# Side-chain changes in a minibinder against a DUF2577 domain-containing protein

Target, a DUF2577 domain-containing protein: MSNPYTELSKIIEQRGAALNGYNLEVAKVLSIKPLTIRIGEVDISVNLNVDPVMVMELDPDSINTEETELKEALKSILNTIKINTGDYVVVQRVMDNFYILSKVVGA

Starting minibinder: SEEIKELLKELKELKKESQKNAKLSEKVVKGYEEFMKETDDEEDKEKIKIEIESIKKQREEITEALEKLIEILKKQ

Predicted starting complex, target first:
């Protein structure tokens, strides 16, 4: 099974020097299940590609430990990794496919 | 516990995938850096630069965060 980012990388390499304008957009995350983003006034929920770690389902509260500080550390780490409803993301469009590359950081 | 060991196994695989995606993101960033050399529009360059900076910063943060997550769970 191919990694969707591998396909994006091949497209960028093939078009690198001939890329006629950029296709990066900032989008708002509307929901996670189903994963839906908004670019301008258009909602996208199909052909949307994301690094699985950014949408992984790990619940720190389900870990069998009474250590509150451990659970808070896990929550903090996951908040760094995962996208959430209301977040803004950087998206690369290639034809009908949308690749979520990162959250917007520094905002 | 057995649940934590299974979770570590899954996170290790996710870490491998995330490392591949970080390398691919570097290639995407380089493609846009080359594009910016060919473009006269300073407004476009500034927008691209900001977006690329987010990609670089968050990919590093994800890698570091995954390593910390795995280390914390190993101690359980």
């Amino acid at each position: 099974m191919s990694n969707p980012y591998t396909e994006l990388s091949k497209i960028i390499e093939q078009r690198g020097a001939a890329l006629n304008g950029y296709n990066l957009e900032v989008a708002k995350v509307l929901s996670i299940k189903p994963l839906t983003i908004r670019i301008g006034e258009v909602d996208i929920s199909v052909n949307l590609n994301v690094d699985p770690v950014m949408v992984m389902e790990l619940d720190p509260d389900s870990i069998n430990t009474e250590e509150t500080e451990l659970k808070e550390a896990l929550k903090s780490i996951l908040n760094t990794i995962k996208i959430n409803t209301g977040d803004y993301v950087v998206v690369q469009r290639v034809m009908d496919n949308f690749y979520i590359l990162s959250k917007v950081v520094g905002a | 516990s057995e649940e934590i060991k299974e979770l570590l196994k899954e996170l290790k695989e996710l870490k491998k995938e995330s490392q591949k995606n970080a390398k691919l993101s570097e290639k995407v960033v380089k493609g846009y850096e080359e594009f910016m050399k060919e473009t006269d529009d300073e407004e476009d360059k500034e927008k691209i630069k900001i977006e690329i900076e987010s990609i670089k910063k968050q990919r590093e943060e994800i890698t570091e965060a995954l390593e910390k997550l795995i280390e914390i769970l190993k101690k359980q």

All structures and outcomes were computed, and none was measured experimentally.

## 1. Ser54Asn

Introducing Ser54Asn into the binder's second helix decreased its predicted affinity. Asparagine kept serine's hydrogen bond to the backbone of target Val105 and added packing against target Val104. Contacts with target Leu19 and Leu58 disappeared elsewhere, suggesting that the larger side chain disturbed the fit.

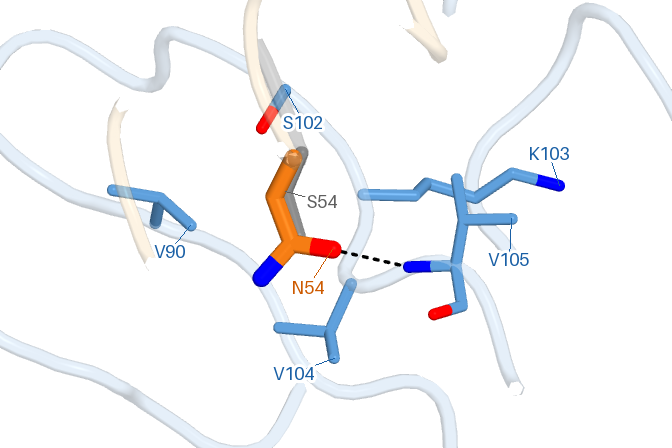
Ser54Asn beside target Val104 and Val105, with the old side chain gray, the new one orange and target residues blue. These views use one predicted model apiece and draw its polar contacts as dashes; the discussion ignores those that don't recur across predictions.

## 2. Lys47Asp + Arg59Gln

Due to Lys47Asp + Arg59Gln, both in helix 2, the modelled interaction was undermined. Lys47 had only grazed target Tyr22, whereas Arg59 had formed a salt bridge with target Asp51. Neither replacement made a lasting contact. The lost charge pair was the likelier cause, although it was not isolated.

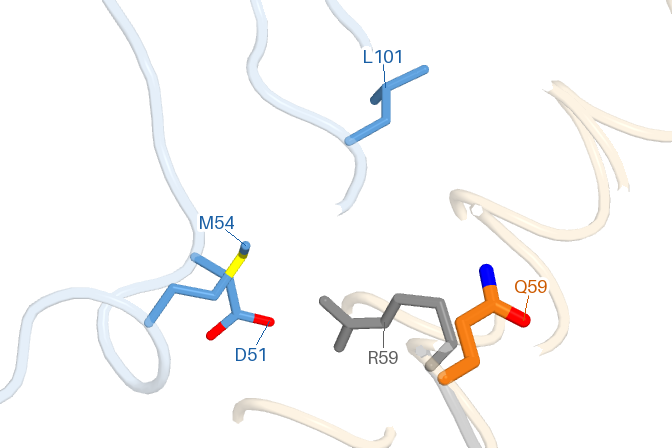
Arg59Gln with target Asp51, Met54 and Leu101.

## 3. Lys20Asn + Arg59Tyr

With Lys20Asn + Arg59Tyr, the binder ended up binding worse in the prediction. Position 20, in helix 1, lost a marginal contact with target Asn3. Tyr59 packed against target Tyr5 and hydrogen-bonded to target Asp51, but a neutral hydroxyl may have been a poor substitute for arginine's charge.

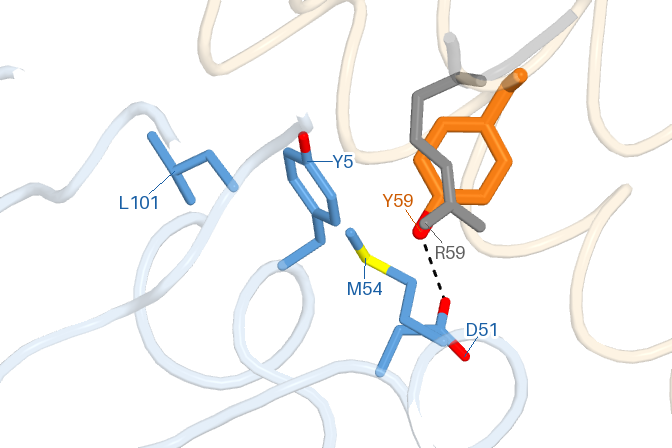
Arg59Tyr with target Tyr5 and Asp51.

## 4. Phe35Ile + Arg59Glu

Against the target, Phe35Ile + Arg59Glu made for a worse predicted binder. In helix 1, Phe35 had rested on the target's Gly21 and Tyr22 loop, while the smaller isoleucine hardly reached the target. Glu59 gave up the salt bridge to target Asp51. Either loss could have been responsible.

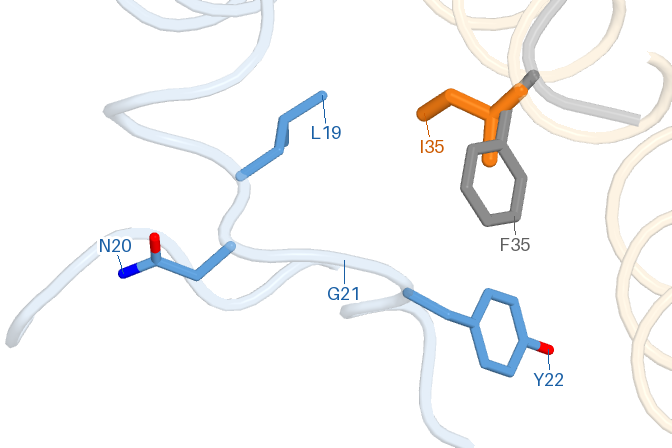
Phe35Ile with target Leu19, Gly21 and Tyr22.

## 5. Phe35Trp

Phe35Trp was predicted to be beneficial relative to the incumbent, which was still the starting design. The ring moved from target Gly21 and Tyr22 onto target Ala17 and Ala18, whose small side chains plausibly left room for a broad indole. Binder Ser18 also gained a hydrogen bond to target Asp51. This design became the incumbent.

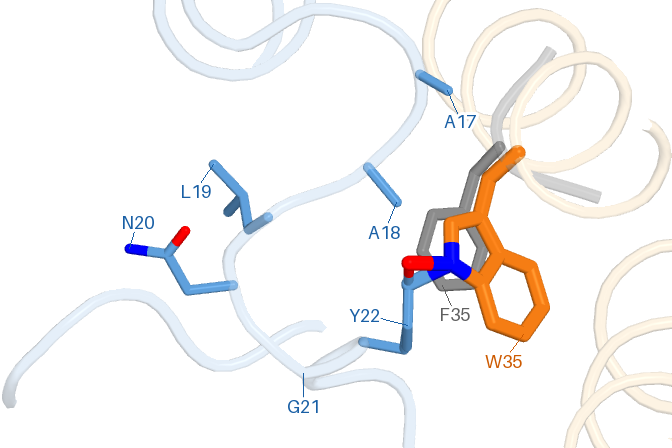
Phe35Trp with target Ala17, Ala18, Gly21 and Tyr22.

## 6. Ser54Asn

Following Ser54Asn, now alongside Trp35, the complex showed impaired predicted binding. Asparagine again kept the bond to target Val105 and touched target Val104. Nearby, binder Gln58 lost its hydrogen bonds to the backbone of target Thr80 and Lys103, consistent with crowding at this strand.

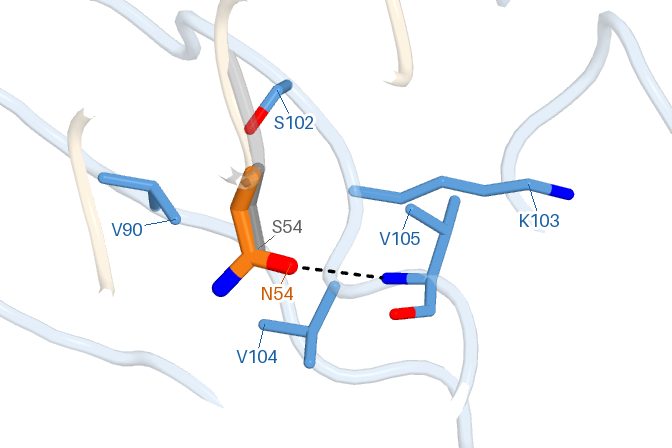
Ser54Asn with target Lys103, Val104 and Val105.

## 7. Val28Ile

Introducing Val28Ile into helix 1 left predicted affinity essentially unchanged. Isoleucine retained valine's contact with target Leu8 and also reached target Ile12 and Leu101. This hydrophobic patch accepted the extra carbon without evident benefit, and the incumbent was retained.

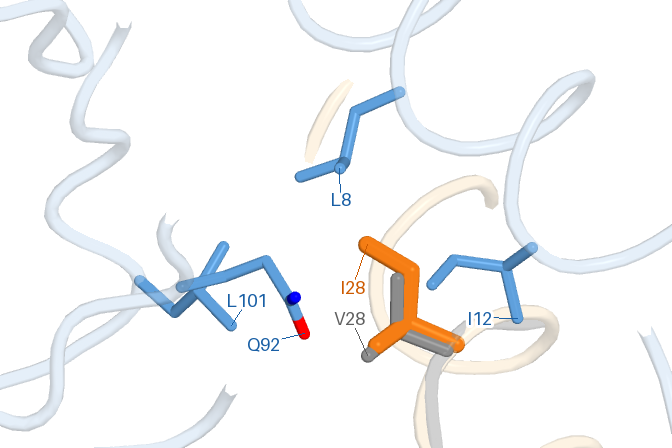
Val28Ile with target Leu8, Ile12 and Leu101.

## 8. Tyr32Phe + Leu66Glu

Due to Tyr32Phe + Leu66Glu, the computed interaction was weakened. In helix 1, Phe32 still packed against target Leu24 but lacked the hydroxyl that had bonded to target Gln92. In helix 2, Leu66 had contacted target Val53 and Ile81, whereas glutamate lost Ile81 and brought a like charge near target Asp51. The binder also shifted on the target, and either change could have contributed.

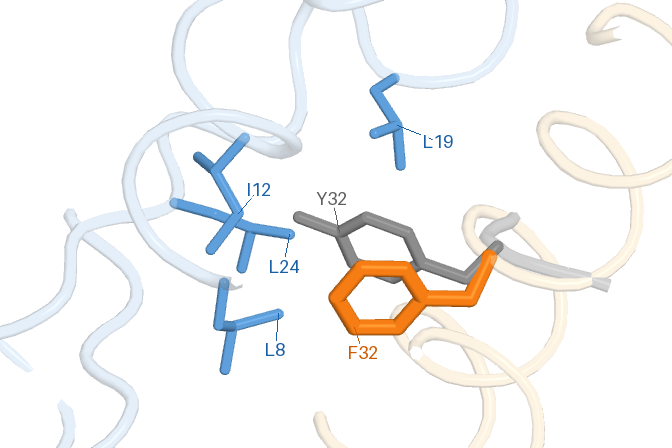
Tyr32Phe with target Leu8, Ile12 and Leu24, the old binder laid onto the new pose.

## 9. Gly31Ser + Lys47Met

As for Gly31Ser + Lys47Met, the binder was predicted to bind about as well as before. Ser31, in helix 1, packed against target Ala17, which glycine had only brushed. Met47 lost the salt bridge that lysine made with target Glu25 in the incumbent. The effects may have been small or offsetting, and neither change was kept.

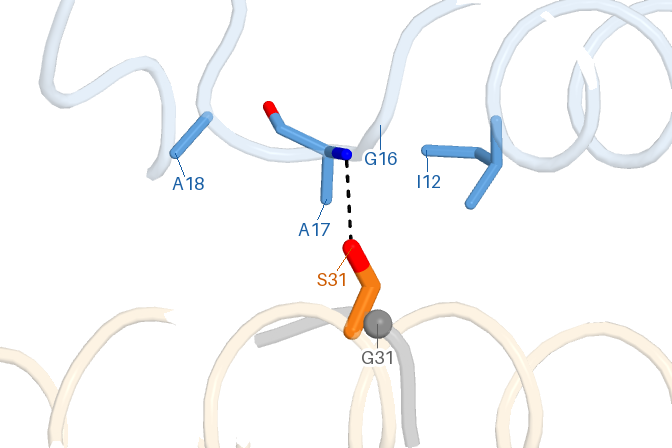
Gly31Ser with target Ile12 and Ala17.

## 10. Tyr32Asn + Glu61Leu

Against the target, Tyr32Asn + Glu61Leu made for a better predicted binder. The smaller Asn32 preserved both the packing on target Leu24 and the hydrogen bond to target Gln92. In helix 2, Glu61 had skimmed target Thr80 and Val105, and leucine was similarly peripheral at target Thr80 and Ile81. Removing a charge beside nonpolar surface may have helped, but the contributions were not separable. Both changes joined Trp35 in the new incumbent.

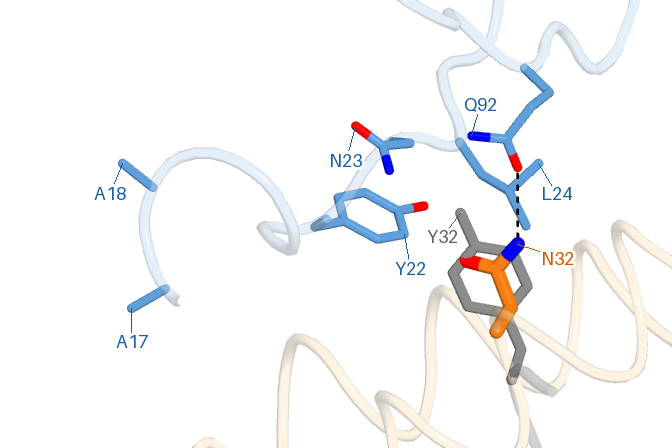
Tyr32Asn with target Leu24 and Gln92.

## 11. Ile62Met

Ile62Met was predicted to be strongly detrimental relative to the incumbent. From helix 2, Ile62 had packed against target Val53, Met54 and Ile81, while methionine kept only Met54. Since both residues are hydrophobic, shape probably mattered, with branched isoleucine filling the site better than a flexible, linear chain.

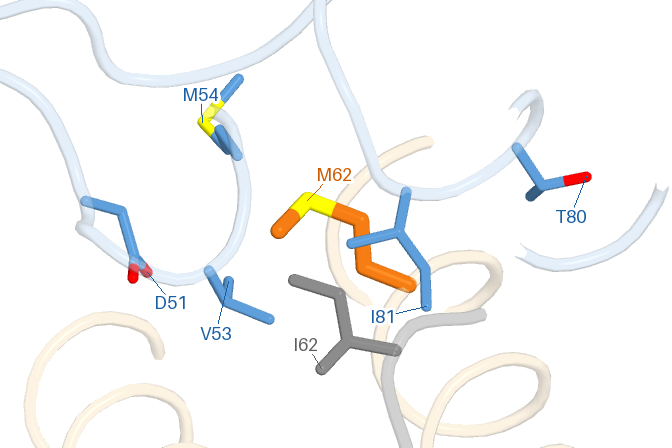
Ile62Met with target Val53, Met54 and Ile81.

## 12. Gln58Tyr + Leu69Val

Following Gln58Tyr + Leu69Val, both in helix 2, the complex showed poorer modelled binding. Tyr58 packed more widely, but exchanged glutamine's hydrogen bond to the backbone of target Lys103 for one to that of target Ile81. Val69 kept leucine's contacts with target Leu74 and Ile77 and added Leu78. The broader packing may not have offset contacts lost by helix 1 at target Asp51, Pro52 and Tyr99.

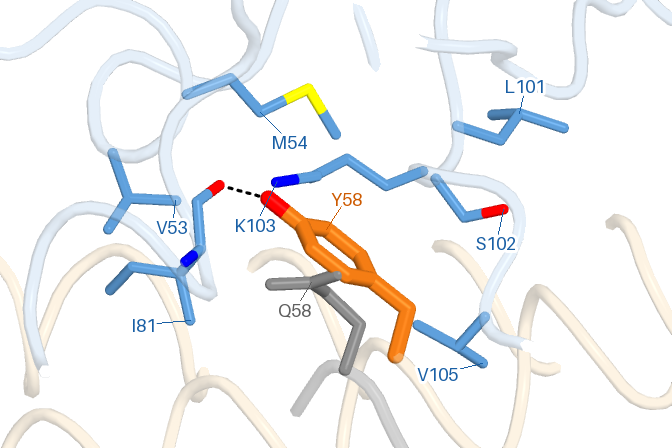
Gln58Tyr with target Met54, Ile81, Ser102 and Lys103.

## 13. Leu69Val + Ile72Leu

Introducing Leu69Val + Ile72Leu near the end of helix 2 left predicted affinity about the same. Val69 still contacted target Leu74 and Ile77 and added Ala73. Leu72 packed against target Glu69 and Leu70, where isoleucine had made only glancing contacts. This target helix appeared tolerant of aliphatic exchanges, and the incumbent stood.

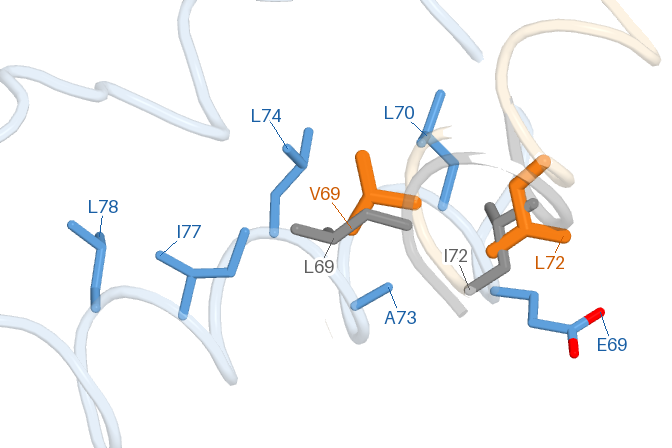
Leu69Val + Ile72Leu with target Glu69, Leu70, Leu74 and Ile77.

## 14. Asn21Gln + Gln58Tyr

Due to Asn21Gln + Gln58Tyr, the predicted interaction was undermined. Gln21, in helix 1, kept asparagine's contact with target Asp51 and added target Tyr5. Tyr58 again traded the backbone bond at target Lys103 for one at Ile81. Binder Ser54 lost its bond to target Ser102 and binder Ile62 its packing on target Met54, suggesting that the ring displaced its neighbours.

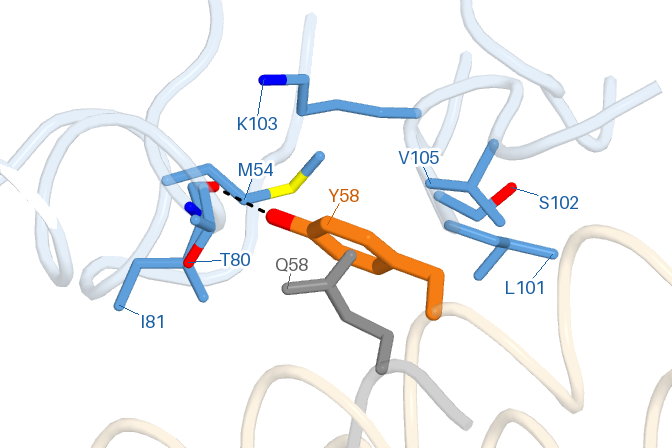
Gln58Tyr with target Met54, Ile81, Ser102 and Lys103.

## 15. Asn21Gln

With Asn21Gln alone, the binder ended up binding about as well as the incumbent in the prediction, and the change was not kept. Either amide rested against target Asp51, so the extra length appeared harmless. This implicated Tyr58 in the decline of design 14.

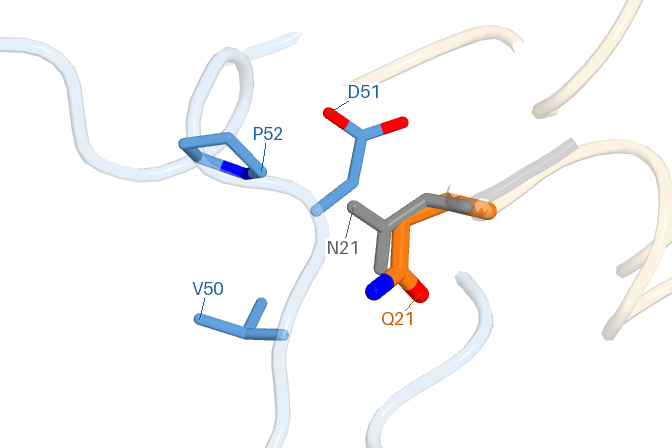
Asn21Gln with target Val50, Asp51 and Pro52.

## 16. Leu14Tyr + Asn32Thr

Against the target, Leu14Tyr + Asn32Thr made for a worse predicted binder. Tyr14, in helix 1, kept leucine's contacts with target Pro52 and Met56 and added Val53. Thr32 packed against target Tyr22 and Leu24 but lost the hydrogen bond to target Gln92. That loss was a plausible cause, although tyrosine's bulk could not be excluded.

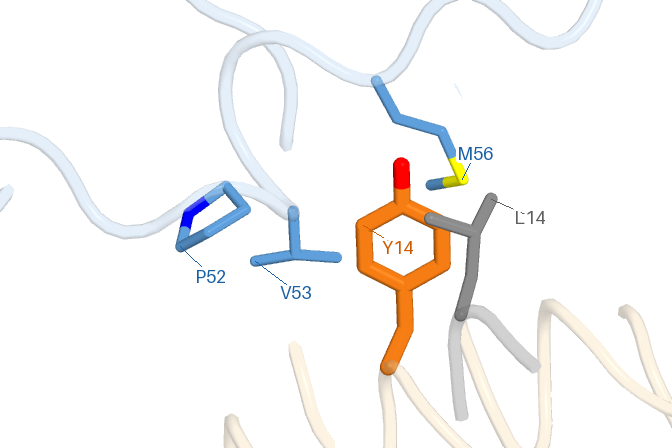
Leu14Tyr with target Pro52, Val53 and Met56.

## Best design and the target's preferences

Design 10, carrying Tyr32Asn + Phe35Trp + Glu61Leu, was the best overall and was predicted to bind far better than the starting design.

Final sequence: SEEIKELLKELKELKKESQKNAKLSEKVVKGNEEWMKETDDEEDKEKIKIEIESIKKQRELITEALEKLIEILKKQ

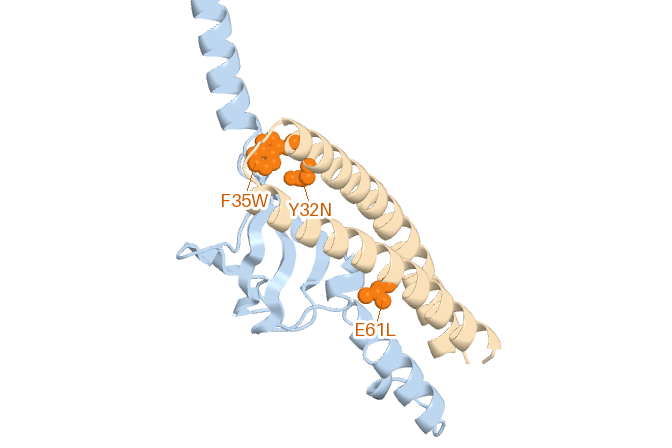
The final complex, with the target pale blue, the binder pale orange and side chains that differ from the start as orange spheres.

The predictions favored a closely fitted hydrophobic face on helix 2, above all the branched binder Ile62 against target Val53, Met54 and Ile81. Binder Leu66 and Leu69 extended this face, and positions 69 and 72, like 28 in helix 1, tolerated aliphatic exchanges. Tryptophan was preferred to phenylalanine at binder position 35, although it made no steady target contact in the final model.

The favored polar residues were a small Ser54 and a slender Gln58 on the binder, facing target Ser102 and Lys103. Binder Arg59 paired with target Asp51, and a hydrogen-bonding side chain at binder position 32, asparagine in the best design, reached target Gln92. Support for these last two positions came only from combined changes.

The predictions argued against methionine at binder position 62, asparagine at 54 and tyrosine at 58. Less certainly, they disfavored removing the positive charge at 59, losing the bond to target Gln92 or placing an acid near target Asp51. Added contacts did not by themselves improve predicted binding, and fit appeared to matter more.